A tyrosine stood out in the largely helical site on the target, a YtzH-like protein from Bacillaceae. It had nonpolar residues and a lysine close by, and a run of acidic side chains followed it along the chain. The binder was a 122-residue nanobody (VHH), numbered here sequentially rather than by an antibody scheme.

Target sequence: MPLTTKDQMNVLYDLLTEHAEECCGSVSEYQQIQRLARSLLSKKAINNDDFLQVLPQIYDYGRDGEVSNNDSNYVTSNQDQLNEWINSIQNSNY

Starting nanobody: QVQLQESGGGLVQAGGSLRLSCAKSGRRLHPRAMGWFRQAPGKEREFVAAIEGINGDTNYADSVKGRFTILRDKGMNTAYLQMNSLEPEDTAVYYCAAIYIRRSRGTREVFWGQGTQVTVSS

This is the structural model for those sequences.
């Protein structure tokens, strides 16, 4: 069974929150962020325009992170952006 | 890392109302959920109410449904418990909790406040 929109939002929230609180991500986490962002972009159940506008940015974060060779500076340099994306998730209606 | 401070407790007559507040501070910004638990003398701590950080979904113990309402601010820095139609059986120390999930390790972390006393007299 595919994940519901709520399940996907929960997983994305947890992953981004963990990255914002830690210095490091893994290749598998970056890949999961990409898959979640792509899947959420395809779902009509999300009606928050601000969040829909940031999903491509979240996808790019995962793509660039995947090729960052596990650089801990990559996550830290994105910390402000991560917190903004997390706030968008917290304020979304779906 | 996370500190929680409850306020708003006190003595109230049966049928009355109180509103509890929980202020979260510390370095961690985004709990998965915040909630309230309570412990009466001689009893185990029991769940009262919780509110999710993502969409604001709420959950309540059966004993408080329809009487208590949990609320939060947008940033999950403050949670509230509006307690109406209070009964002597609601007498307890009420504890705020903040719940964090770390999926990379399959763990969950729960932070507790020190508690605030609610006493309902008949």

All structures and binding effects below were predicted, not measured, and may be mistaken. Each mutant was built on and compared with the template, the best design up to that point, beginning with the starting nanobody. Substitutions always refer to the binder.

## Mutant 1: I101G and R105H

In CDR3, I101 rested against target D14, while R105 had no consistent partner. I101G with R105H: a far worse predicted binder. No reliable pose emerged. Glycine may have removed packing and loosened the loop, but the two effects could not be separated.

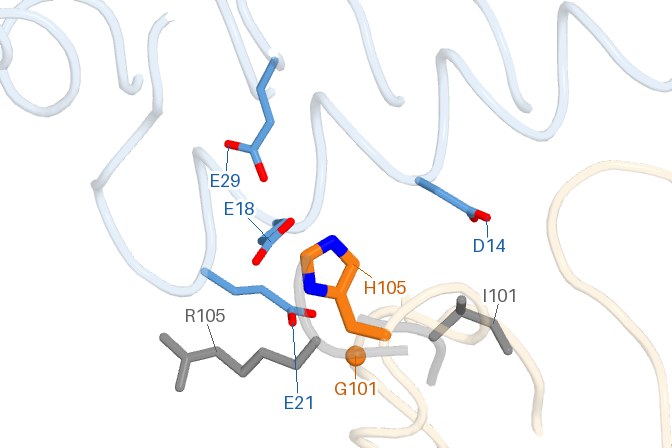
I101G and R105H near target D14, E18, E21 and E29, with old side chains in gray, new ones in orange and target residues in blue. In every panel, a dashed line is a polar contact in that particular model; the discussion ignores those that don't recur across predictions.

## Mutant 2: R27S

R27 in CDR1 hydrogen-bonded to the backbone of target E21. R27S was worth a look because it impaired predicted binding. The complex could not be placed with confidence. Serine probably lacked the reach, and the positive charge, that suited this acidic patch.

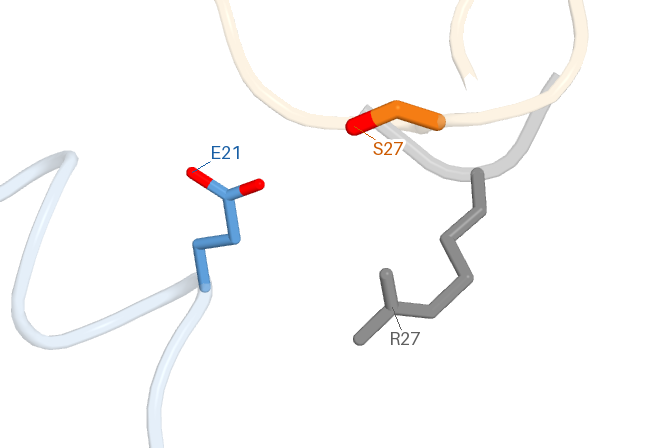
R27S beside target E21.

## Mutant 3: R103K

R103 in CDR3 lay against target V11 and D14 and formed a salt bridge with D14. Predicted binding under R103K was impaired, and the pose became uncertain. Since lysine kept the charge, the broad, flat end of arginine may have been what mattered.

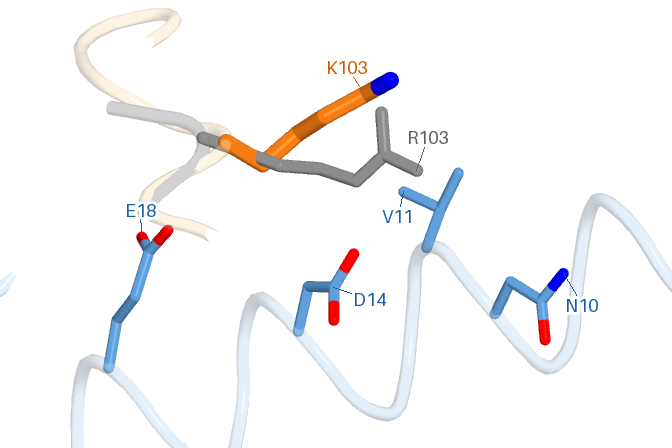
R103K with target N10, V11, D14 and E18.

## Mutant 4: H30Y and R32S

In CDR1, H30 packed against target Y13 and I86 and hydrogen-bonded to N83 and Q90. R32 leaned on target N10 and paired with D14. Introduced together, H30Y and R32S gave a severely compromised predicted affinity. No dependable pose was found. Losing the salt bridge was a plausible cause, though neither substitution was isolated.

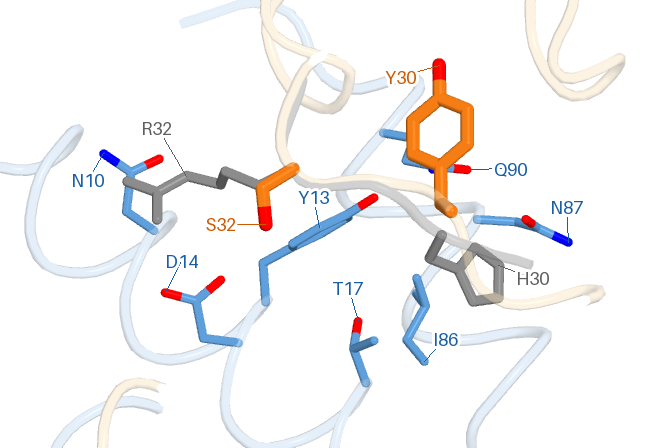
H30Y and R32S, overlaid on the template's pose, with target N10, Y13, D14, T17, I86 and Q90.

## Mutant 5: N55G and R103Y

N55 in CDR2 only grazed target K6 and Y94, while R103 held its contacts with V11 and D14. The N55G/R103Y variant showed better predicted binding and became the template.

Y103 packed against target D14, L15 and E29, and its backbone hydrogen-bonded to E18. G55 merely brushed Q90 and S92, and binder R102 stopped packing on E18. A broad ring may have covered this surface well enough to offset the lost salt bridge, although glycine could have shared the credit.

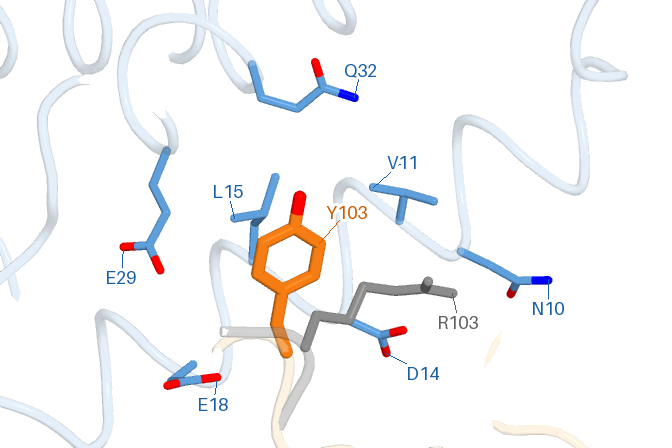
R103Y among target V11, D14, L15, E18 and E29.

## Mutant 6: R28H and I101K

R28 in CDR1 packed and formed a salt bridge with target E21, and I101 sat on D14. Relative to the template, R28H with I101K made the predicted interaction weaker.

H28 kept the packing but offered E21 a hydrogen bond in place of the salt bridge. K101 lay on D14 without forming an ion pair. Binder R102 lost its bridge to E22, and Y103 shifted from D14 toward V11. Poorer charge pairing may have explained the decline.

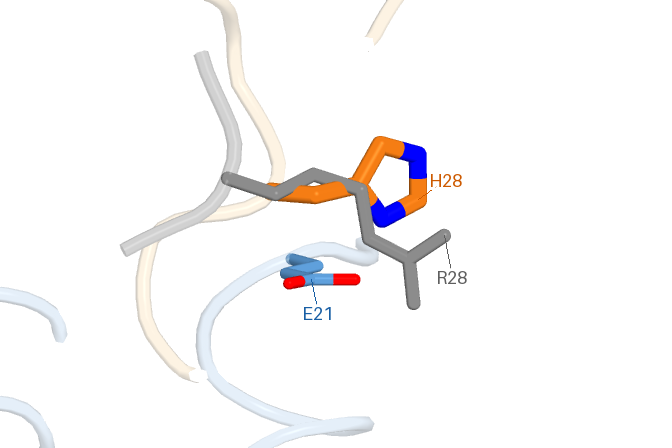
R28H next to target E21.

## Mutant 7: L29G and Y103A

L29 in CDR1 scarcely reached target N83, whereas Y103 covered D14, L15 and E29. L29G with Y103A: a much worse binder by prediction, with no trustworthy pose. Alanine could not have replaced the ring's surface, and glycine may also have slackened CDR1.

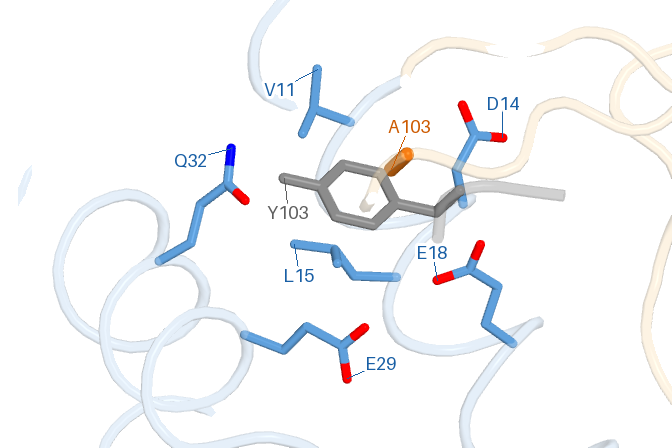
Y103A with target V11, D14, L15, E18 and E29.

## Mutant 8: S104H

S104 in CDR3 hydrogen-bonded to target E18 through both its backbone and its hydroxyl. S104H was notable because it sharply impaired computed binding. The binder found no convincing placement. A bulky ring probably could not reproduce the close approach that let serine grip the carboxylate.

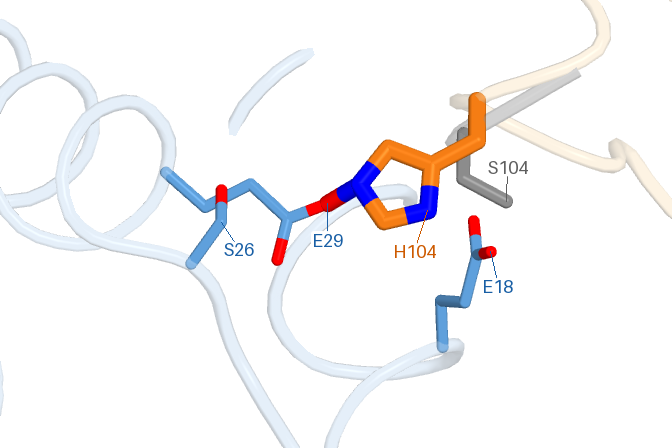
S104H near target E18, S26 and E29.

## Mutant 9: R102L

R102 in CDR3 made a salt bridge with E22, in a target loop. Under R102L, modelled binding was impaired and the pose was left in doubt. Leucine had no charge to offer the glutamate, which likely accounted for the loss.

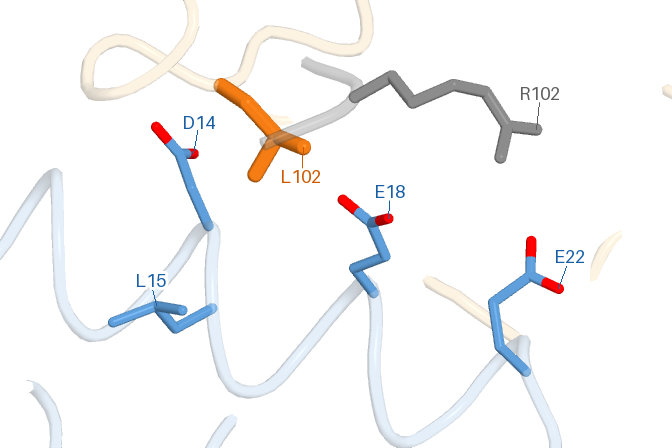
R102L, superimposed on the template's pose, with target D14, L15, E18 and E22.

## Mutant 10: R32V and R102Q

R32 touched target N10 and bridged to D14, while R102 bridged to E22. With R32V and R102Q introduced, predicted affinity was badly compromised. No credible pose remained. Removing positive charge opposite an acidic surface was the likely problem, though each substitution's share was unknown.

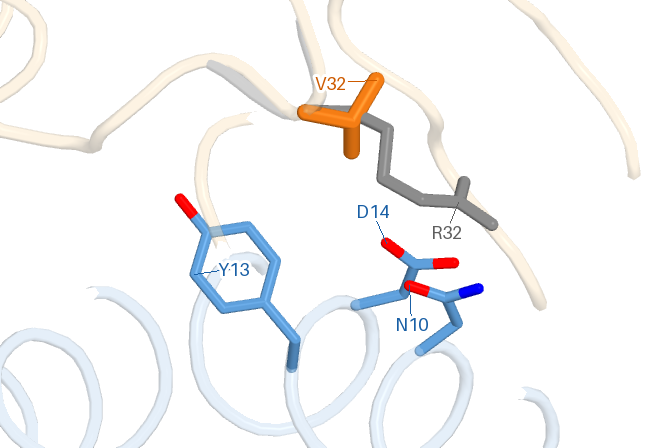
R32V, overlaid on the template's pose, with target N10, Y13 and D14.

## Mutant 11: I54V

I54 in CDR2 nestled among target M9, N10, Y13, I89 and Y94. The I54V variant showed better computed binding and was carried forward.

V54 kept M9, Y13 and I89, and binder H30 gained packing on T17. Trimming a methyl group may have let the loops settle more comfortably, but the contacts alone did not explain the gain.

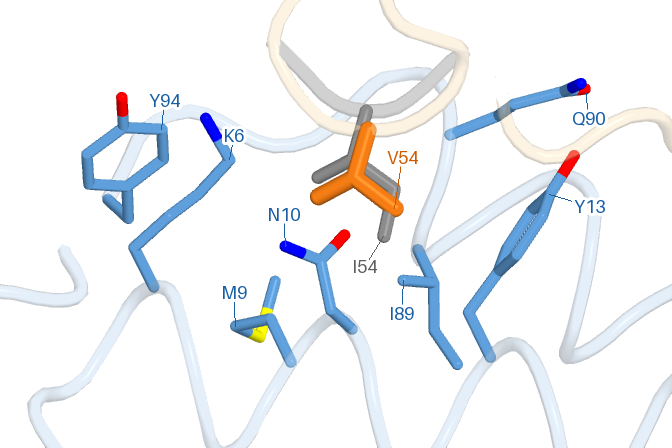
I54V surrounded by target M9, N10, Y13, I89 and Y94.

## Mutant 12: H30Q and R32S

H30 now lay against target Y13, T17 and I86 and hydrogen-bonded to N83, and R32 still engaged N10 and D14. Compared with the template, H30Q with R32S made the expected interaction far weaker. The pose was unreliable. R32 had again been lost in a sharp decline, though removing the ring at 30 may have contributed.

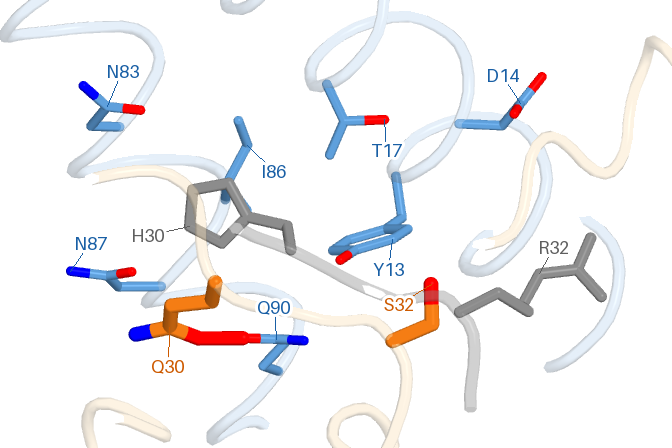
H30Q and R32S with target Y13, D14, T17, N83 and I86.

## Mutant 13: H30Y and G53A

H30 had those same contacts, and G53 in CDR2 hardly met target Q90. H30Y with G53A: a better predicted binder, and the next template.

Y30 packed on target T17 and I86 and kept the hydrogen bond to N83, while the new methyl of A53 met Y13. The backbone of binder L29 gained a hydrogen bond to E21, and V54 touched N10. Either substitution could have improved the fit. Because tyrosine was accepted here, R32S looked the likelier cause of the drop in mutant 4.

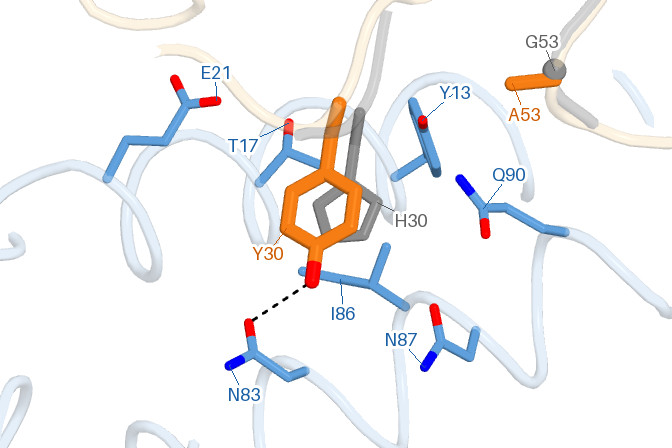
H30Y and G53A with target Y13, T17, E21, N83, I86 and Q90.

## Mutant 14: R28I and L29R

R28 formed a salt bridge with target E21, and the L29 backbone hydrogen-bonded to the same residue. R28I with L29R was worth noting because it hardly moved predicted binding. The template was kept.

I28 all but left E21, and R29 took over the salt bridge and packed against it. Binder R27 gained a bridge to E22 and a hydrogen bond to the E21 backbone, and the Y30 backbone also bonded to E21. This patch apparently accepted an arginine from either position.

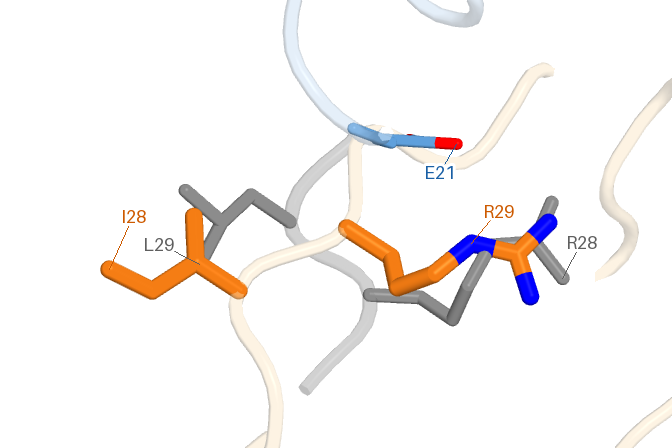
R28I and L29R around target E21.

## Mutant 15: Y30L and V54L

Y30 contacted target T17, I86 and N83, and V54 sat among M9, N10, Y13, I89 and Y94. Predicted binding under Y30L and V54L was heavily impaired.

L30 gave up the ring's contacts for packing on Q90 and a backbone hydrogen bond to Y13, and L54 missed Y94. Binder R27 and L29 picked up contacts with E21, but R28 lost its bridge there. Hydrogen bonds from R32 to N10 and from framework R72 to the Q90 backbone also disappeared. Either leucine's shape may have displaced the binder.

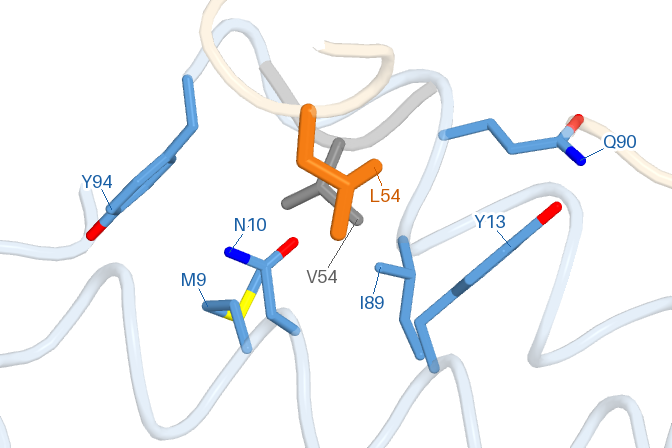
V54L with target M9, N10, Y13, I89 and Y94.

## Mutant 16: V54I and G55N

V54 occupied its mostly nonpolar patch, and G55 skimmed target I89, Q90, S92 and Y94. Introduced together, the reversions V54I and G55N left predicted affinity roughly conserved, and the template stayed.

I54 lost Y94, while N55 hydrogen-bonded to the backbones of Q90, S92 and N93. Binder Y30 gained contacts with E21, but R32 and R72 lost their hydrogen bonds to N10 and Q90. Gains and losses seemed to cancel, suggesting that glycine at 55 was not essential.

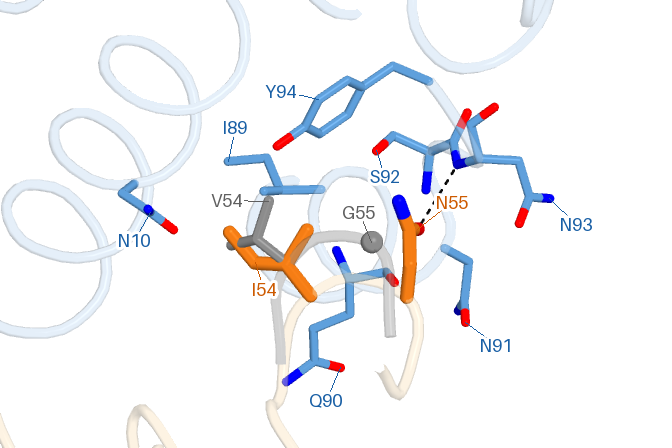
V54I and G55N with target N10, I89, Q90, S92, N93 and Y94.

## Mutant 17: R32H and D57W

R32 packed and hydrogen-bonded with target N10 and bridged to D14, while D57 in CDR2 bridged to K6. The R32H/D57W variant showed much poorer predicted binding.

H32 lay against Y13 and D14 without a salt bridge, and W57 only brushed Y94. CDR3 rearranged: R102 exchanged E22 for D14 and E21, I101 left D14, and Y103 traded L15 for N10. Breaking the ion pairs at both substituted positions probably unseated the interface.

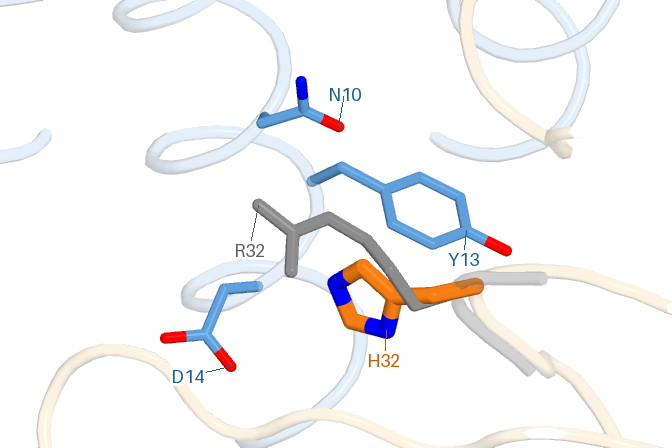
R32H with target N10, Y13 and D14.

## Mutant 18: Y30A

Y30 packed against target T17 and I86 and hydrogen-bonded to N83. Relative to the template, Y30A made the modelled interaction weaker.

A30 made only glancing contact with Y13, T17 and Q90. Binder V54 lost Y94, while L29 gained packing on E21 and Y103 on V11. This single substitution suggested that the ring helped by spanning the space between the target's helices.

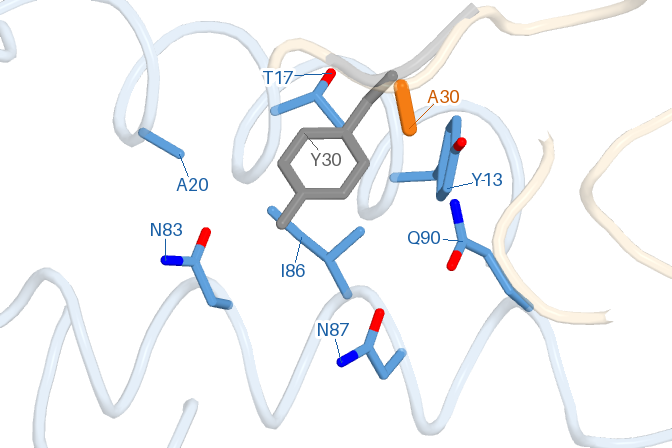
Y30A with target Y13, T17, N83, I86 and Q90.

## What the target wanted

The best design was mutant 13, which carried H30Y, G53A, I54V, N55G and R103Y. It was predicted to bind far better than the start, with a confidently modelled interface.

Final nanobody: QVQLQESGGGLVQAGGSLRLSCAKSGRRLYPRAMGWFRQAPGKEREFVAAIEAVGGDTNYADSVKGRFTILRDKGMNTAYLQMNSLEPEDTAVYYCAAIYIRYSRGTREVFWGQGTQVTVSS

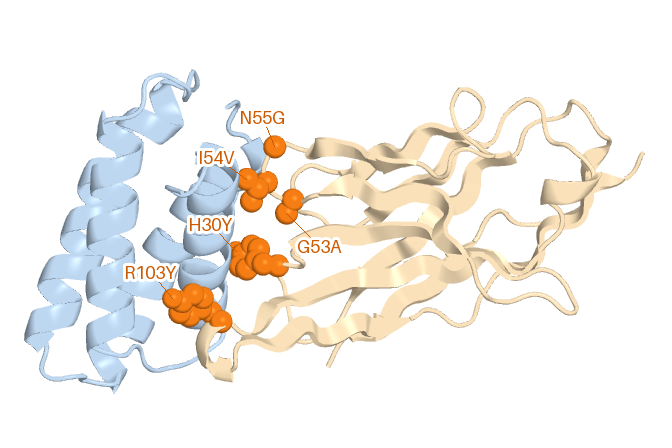
The final complex, with the target in pale blue, the binder in pale orange and side chains that differ from the start as orange spheres.

The predictions favored arginines facing the target's acidic residues: binder R32 at D14, R102 at E22, and either position 28 or 29 at E21, with R27 retained nearby. Opposite target K6 the charges were reversed, with binder E52 and D57 forming the bridges, though neither was tested alone.

For packing, they favored a hydrogen-bonding ring at binder position 30, against target T17, I86 and N83, and a broad side chain at 103, where tyrosine covered D14, L15 and E29. Around target Y13, the best design used compact nonpolar residues, alanine at 53 and valine at 54. At 104, the small hydroxyl side chain of serine suited target E18.

The predictions argued against histidine at 104, lysine at 103, alanine at 30, serine at 27 and leucine at 102. Every mutant that replaced R32 fared far worse, and both that replaced I101 also declined, although each carried a second substitution.